Engineer: The target is acyl carrier protein from Streptomycetaceae: MSTSTAEEGLVRRIAELLREVVGEDRAWLDAVGPDTRVDGELLVESHELASWNLALRHHYGDQVDLVAHVAGLDIDQIIELTVGDVAAHVTARREDGEDGATAAAAGPAGATSPTRSAGPTGSGV

The starting minibinder is: SKRAKLAILIRMWLNLPRVRAENKAAGLLSTKDDRELNRIMKAFAEVLQVKIEQLIAEIEADEAAGGPNN

Predicted starting complex, target first:
Amino acid sequence: MSTSTAEEGLVRRIAELLREVVGEDRAWLDAVGPDTRVDGELLVESHELASWNLALRHHYGDQVDLVAHVAGLDIDQIIELTVGDVAAHVTARREDGEDGATAAAAGPAGATSPTRSAGPTGSGV
Amino acid sequence: SKRAKLAILIRMWLNLPRVRAENKAAGLLSTKDDRELNRIMKAFAEVLQVKIEQLIAEIEADEAAGGPNN
């Protein structure tokens, strides 16, 4: 069962960005693989995950968005998120940004915060 | 268990704003990166809040149905 060499290379590169964010060493990095859990095994804190998202966007483009990715996961998937899951997200977003006319489902998140307009009754006479 | 998952999500949610305030006070981020990081942290907090509310509703439904595990 050979894993793709390109996928393994991407996992290593994004794990290097995470190592810099969390301030760990090469031994830590050498233990990271595609099945390694970000929270349960690497103990990455939520603010470090946010910093990692920023670093990934700087390196791979603004179409990479771990927040949107996590929003689409169920609770078990969030708790069990792996480095390989993040690498797959990065790969998919890089391909969408490169191919041009591919209509990526921009996700119907449509979540502008609606402004509540009910407050001012009777104002302005 | 669902309660154990709830505890994990709540810890993730609570850690976001406290650490952000500490980093800002220490001046560890540029102004532009600080604004983007704040947006990312707020967006994560909103996602986690939705998941937390969903899990609480599931736990409450289980308890109304006959008192599942603790």

Analyst: All structures and binding effects discussed here are computed predictions, not experimental measurements.

Engineer: What does Leu9Phe + Leu55Phe do in the binder? Both leucines rest against target Ile75.

Analyst: It is predicted to be strongly deleterious. The variant has no reliable placement on the target. Two larger rings may crowd Ile75, though neither replacement can be blamed individually.

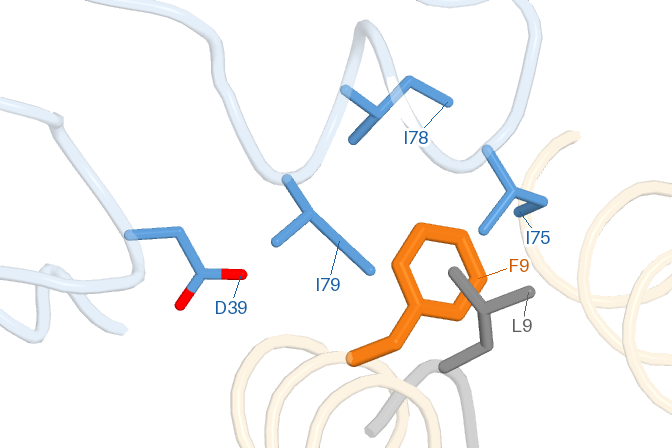
Leu9Phe is shown near target Asp39, Ile75, Ile78 and Ile79, with the old side chain gray, the new one orange and target residues blue. The close-ups each come from a single predicted structure, whose polar contacts are dashed; the text counts only contacts that most of the models share.

Engineer: And Phe44Ile + Lys51Phe?

Analyst: Phe44 touches target Leu49, Ala50, Leu66, Val67 and Val70. Lys51 hydrogen-bonds to the target backbone at Ala71 and Leu73 and lies against Ile75 and Ile78. The pair comes out far behind in the prediction, with its binding geometry unresolved. Phenylalanine cannot supply lysine's hydrogen bonds, which may contribute.

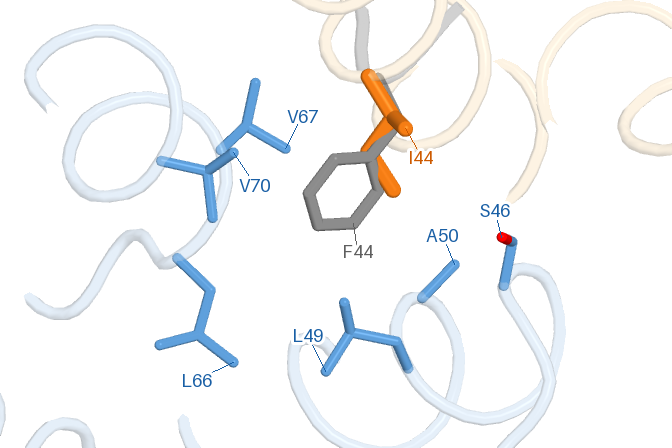
Phe44Ile is shown with target Leu49, Ala50, Leu66, Val67 and Val70.

Engineer: Lys5 forms a salt bridge with target Asp76 and touches Ile79, while Leu55 meets target Ile75. How does Lys5Ser + Leu55Met fare?

Analyst: Predicted affinity is lower. Met55 keeps the Ile75 contact, but Ser5 scarcely reaches Asp76 or Ile79, and binder Met12 loses target Asp39. The missing salt bridge is a plausible cause, although it is not isolated.

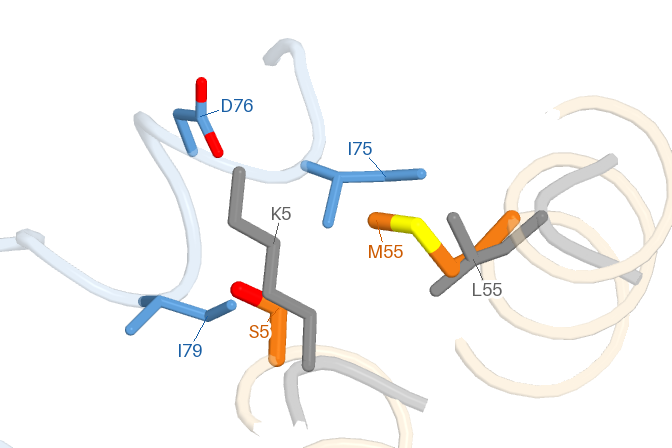
Lys5Ser + Leu55Met appears beside target Ile75, Asp76 and Ile79.

Engineer: What about Ala43Pro + Ala65Ser, both in the binder's second helix?

Analyst: Ala43 touches target Val67, and Ala65 has no consistent partner. The variant is heavily disfavored by the calculation, which cannot dock it with confidence. Proline lacks a backbone amide hydrogen and may disrupt the helix within the interface.

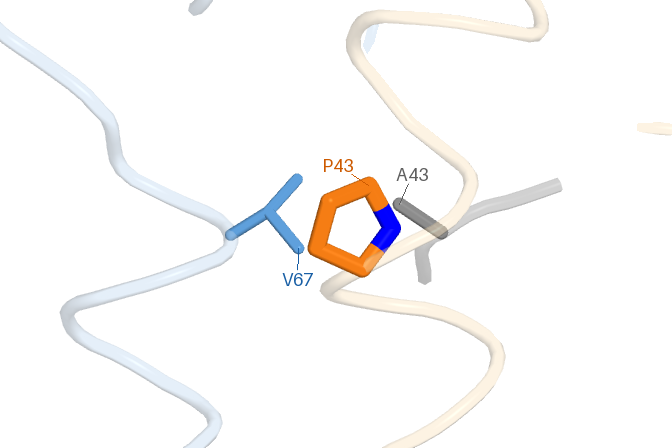
Ala43Pro is drawn next to target Val67.

Engineer: Leu37, on that same helix, sits against target Ala50. What happens with Leu37Gly?

Analyst: The predicted effect is large and negative, and no dependable complex emerges. Glycine removes the hydrophobic side chain and makes the backbone more flexible, so both packing and helix stability probably suffer.

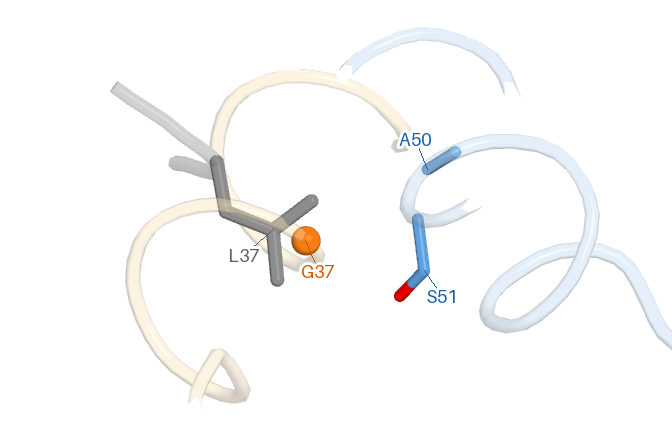
Leu37Gly is shown with target Ala50 and Ser51.

Engineer: How about Leu9Phe + Ile40Tyr? Leu9 contacts target Ile75, and Ile40 contacts target Ala50, Asn53 and Leu54.

Analyst: Predicted affinity is much lower, and the binder's position becomes uncertain. Tyrosine may be too bulky against that target helix, but Phe9 could also be responsible.

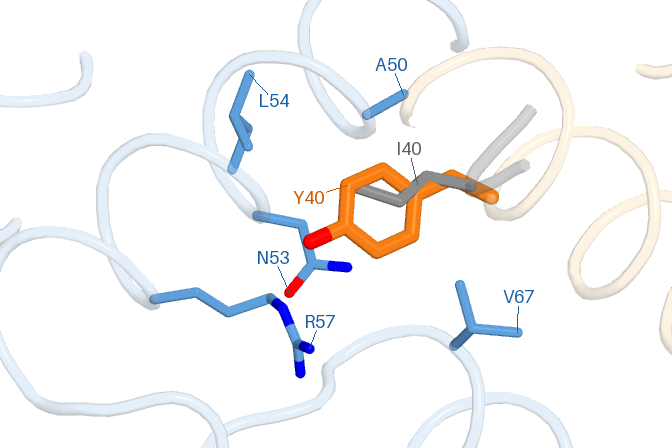
Ile40Tyr appears among target Ala50, Asn53, Leu54, Arg57 and Val67.

Engineer: Ala43 touches target Val67, and Phe44 covers the hydrophobic patch around it. What does Ala43Thr + Phe44Tyr give?

Analyst: It is predicted to be beneficial and becomes the baseline. Thr43 keeps Val67. Tyr44 retains Leu49 and Val67 and adds target Ser46, while giving up Ala50, Leu66 and Val70. Hydroxyl-bearing side chains may suit the edge of this patch, but the contacts do not show which replacement helps.

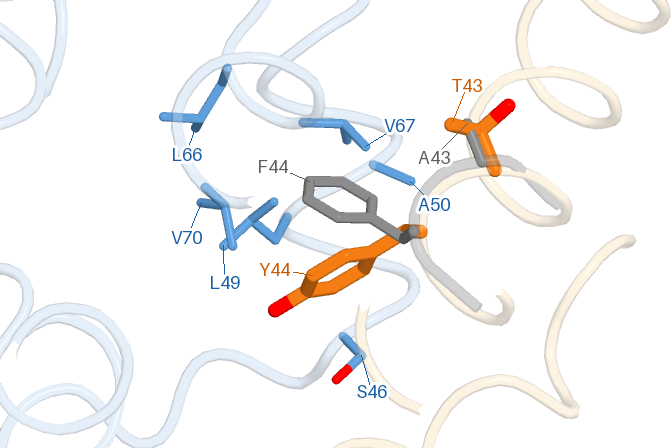
Ala43Thr + Phe44Tyr is shown with target Ser46, Leu49, Ala50, Leu66, Val67 and Val70.

Engineer: Asn23, in the binder's first helix, has no stable contact with the target. What about Asn23Leu?

Analyst: It comes out far behind the baseline in the prediction, without a trustworthy bound arrangement. The contacts do not explain this.

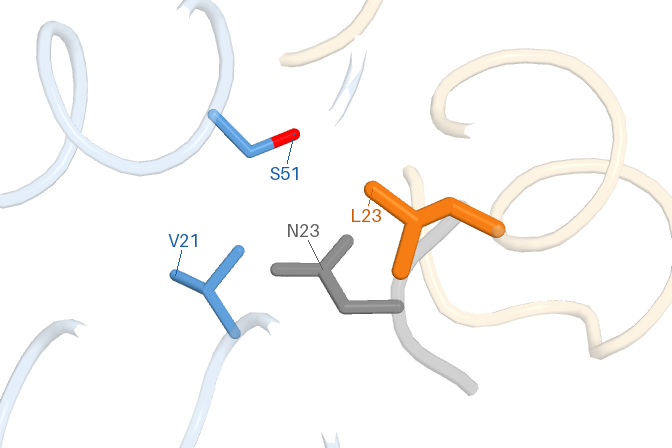
Asn23Leu is drawn with target Val21 and Ser51.

Engineer: Glu36 leans on target Leu54 and forms a salt bridge with Arg57. How does Glu36Gln do?

Analyst: It is strongly favored by the calculation and joins the baseline. Gln36 keeps Leu54 without the salt bridge, and binder Asn15 gains a hydrogen bond to the backbone of target His47. A neutral side chain of similar size may let the binder settle so that its first helix engages better.

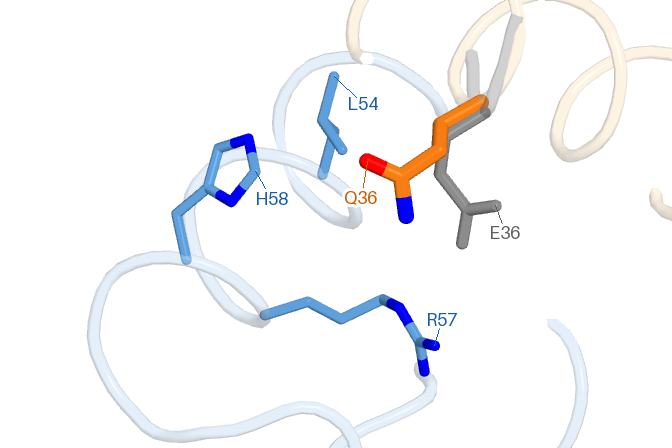
Glu36Gln appears beside target Leu54, Arg57 and His58.

Engineer: And Ile40Leu? In this baseline, Ile40 touches target Ala50 and Leu54.

Analyst: Predicted affinity is far lower, and the binding mode is undefined. The two residues have the same mass but branch differently, which suggests that this site needs isoleucine's shape as well as its hydrophobicity.

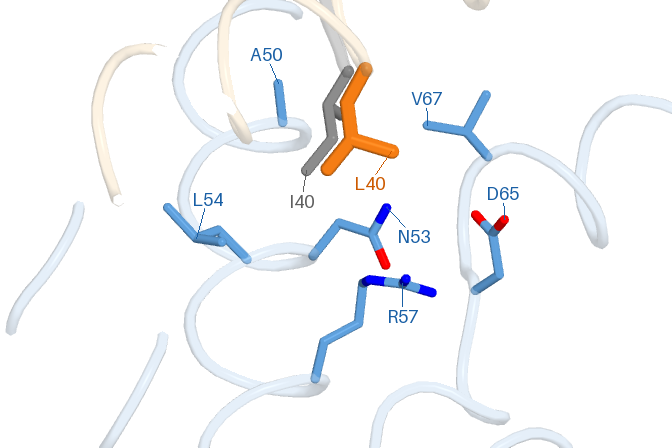
Ile40Leu is shown near target Ala50, Asn53, Leu54 and Val67.

Engineer: What happens with Asn15Leu + Lys51His?

Analyst: Asn15 hydrogen-bonds to target Glu45 and the His47 backbone, and rests against His47. Lys51 still bonds to the target backbone at Ala71 and Leu73. The predicted effect is strongly negative, leaving no credible pose. Leucine's side chain cannot hydrogen-bond and histidine has less reach than lysine, so either polar anchor, or both, may be lost.

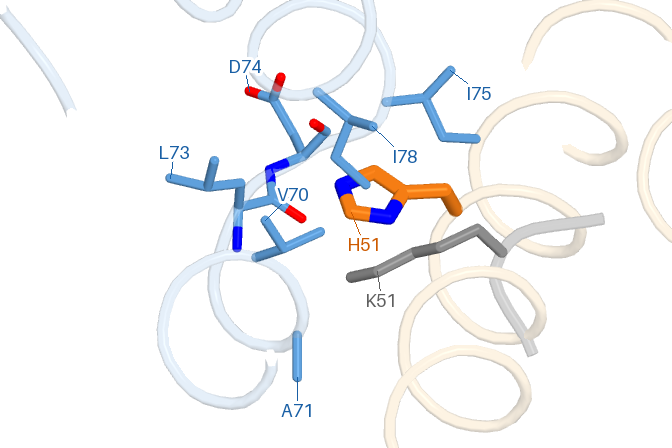
Lys51His is drawn with target Ala71, Leu73, Ile75 and Ile78.

Engineer: Leu28 lies in the binder's loop, with no regular target partner. What does Leu28Arg do?

Analyst: It is predicted to be highly deleterious. Arg28 has no regular partner either, yet binder Asn15 loses its hydrogen bonds to target Glu45 and the His47 backbone. The loop may influence how the first helix sits.

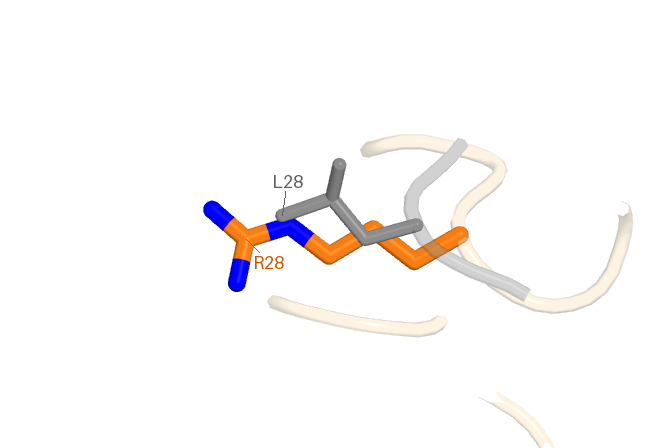
Leu28Arg is shown with no target residue close enough to draw.

Engineer: What about Gln36Tyr, where glutamine touches target Leu54?

Analyst: It is strongly disfavored by the calculation. Tyr36 hydrogen-bonds to target Asn53 and Asp65 and lies against Leu54 and Arg57, while binder Ile40 gains target Val67. However, Asn15 loses its bonds to Glu45 and the His47 backbone, and binder Leu37 loses target Ser51. The large ring seems to gain local contacts by shifting the rest of the interface.

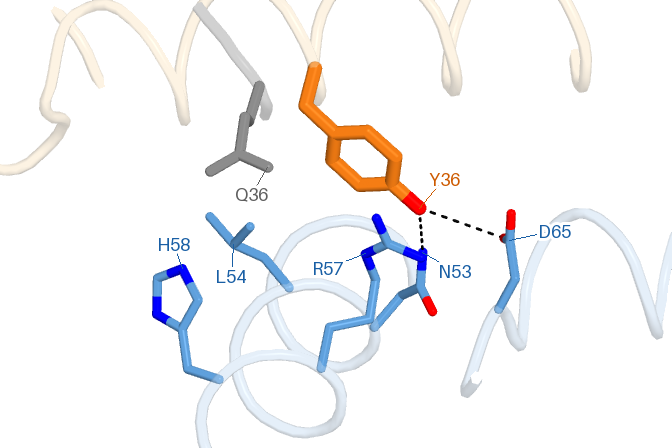
Gln36Tyr appears among target Asn53, Leu54, Arg57, His58 and Asp65.

Engineer: Ile8 meets target Ile79, and Lys51 holds the target backbone at Ala71 and Leu73. How does Ile8Val + Lys51Leu fare?

Analyst: It falls far behind in the prediction and cannot be placed reliably. Valine has less reach, and leucine has no amine for those backbone bonds. This again suggests that Lys51 matters, though each of its replacements comes with another edit.

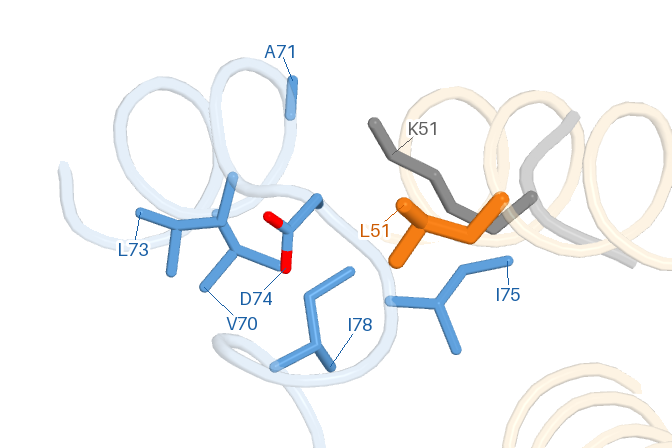
Lys51Leu is shown beside target Ala71, Leu73, Ile75 and Ile78.

Engineer: And Pro17Leu + Tyr44Leu? Pro17 has no persistent target contact, while Tyr44 touches target Ser46, Leu49 and Val67.

Analyst: Predicted affinity is higher, so both enter the baseline. Leu17 stays off the interface, Leu44 keeps only Val67, and binder Asn15 gains a hydrogen bond to the Ser46 backbone. Removing proline may regularize the first helix, or the smaller Leu44 may leave room near Ser46. This variant cannot separate the two.

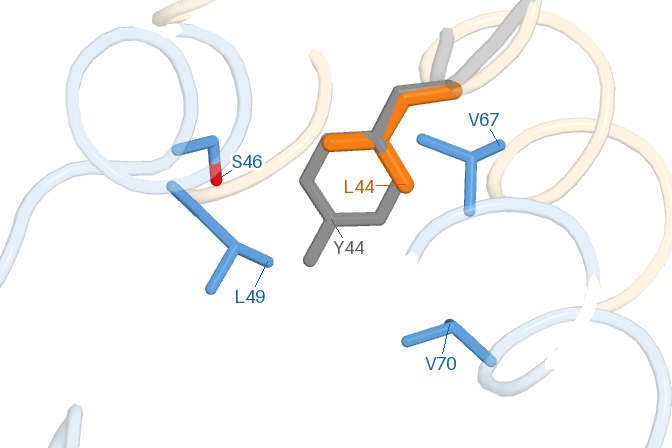
Tyr44Leu is drawn with target Ser46, Leu49, Val67 and Val70.

Engineer: Leu9 contacts target Ile75, and Val19 contacts target His47. What does Leu9Phe + Val19Asp give?

Analyst: The predicted effect is sharply negative. Phe9 spreads over target Ile75, Ile78 and Ile79, and Asp19 hydrogen-bonds to His47. But binder Ile8 loses Ile79, and target Asp39 loses both its salt bridge with binder Arg11 and its contact with Met12. The ring may displace the first helix, which would fit the other Phe9 variants, although none isolates it.

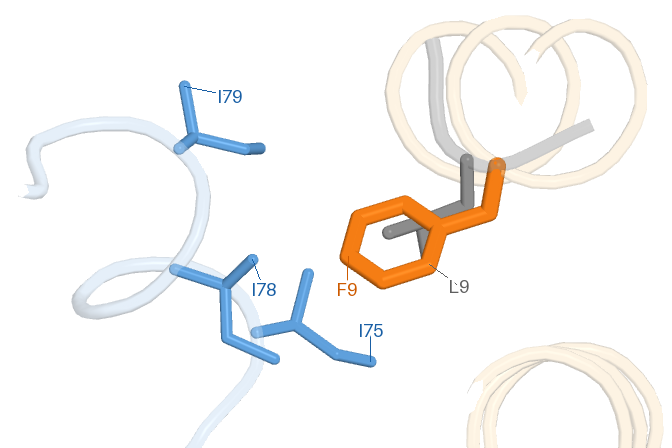
Leu9Phe appears next to target Ile75, Ile78 and Ile79.

Engineer: What about Leu14Ala + Leu29Pro? Neither the helical Leu14 nor the loop's Leu29 consistently touches the target.

Analyst: It is predicted to be roughly neutral, and the baseline stays. The new residues also make no lasting contact. A loop probably accommodates proline more easily than a helix does.

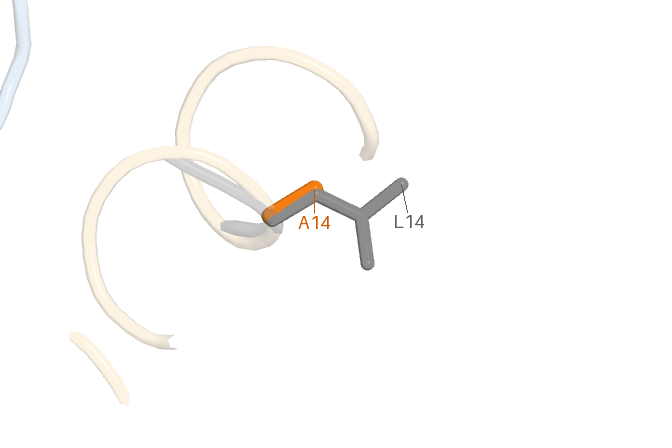
Leu14Ala is shown with no target residue near enough to draw.

Engineer: Which design is best overall?

Analyst: The one carrying Pro17Leu + Glu36Gln + Ala43Thr + Phe44Leu, which comes out far ahead of the start in the prediction and has a confidently modelled interface: SKRAKLAILIRMWLNLLRVRAENKAAGLLSTKDDRQLNRIMKTLAEVLQVKIEQLIAEIEADEAAGGPNN

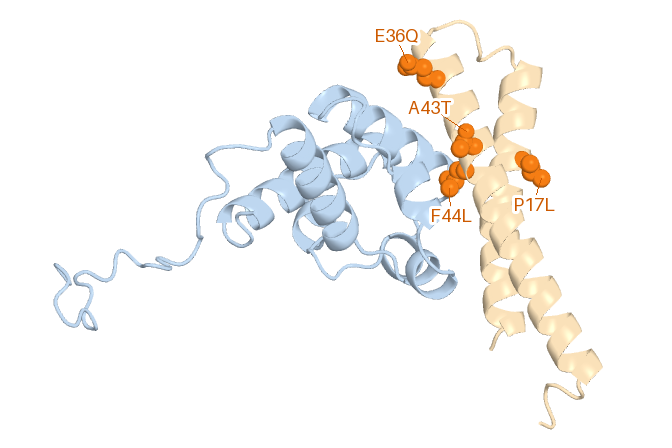
The whole final complex is shown with the target pale blue, the binder pale orange and side chains that differ from the start as orange spheres.

Engineer: What does this target want from a binder?

Analyst: The predictions favor two helices presenting mostly aliphatic side chains. Binder Ile8, Leu9 and Leu55 cover target Ile75 and Ile79. Binder Leu37 and Ile40 fit around target Ala50, and single replacements at either are costly. Binder Thr43, Leu44 and Val47 cover target Val67, Val70 and Ala71, with no ring needed at position 44. Binder Leu16, Val19 and Met41 surround target His47.

Polar anchors appear to position that surface. The favored design has Asn15 bonding to target Glu45, Ser46 and His47, and Lys51 reaching the target backbone at Ala71 and Leu73. Binder Lys5 and Arg11 pair with target Asp76 and Asp39, respectively. At binder position 36, neutral glutamine is preferred to glutamate or tyrosine.

The predictions argue against glycine at binder position 37, leucine at 23 or 40, and arginine at 28. Less directly, paired replacements warn against rings at 9 or 40, proline at 43 and removing the lysines at 5 or 51. Extra local contacts are not favored when they come at the expense of the first helix's polar anchors.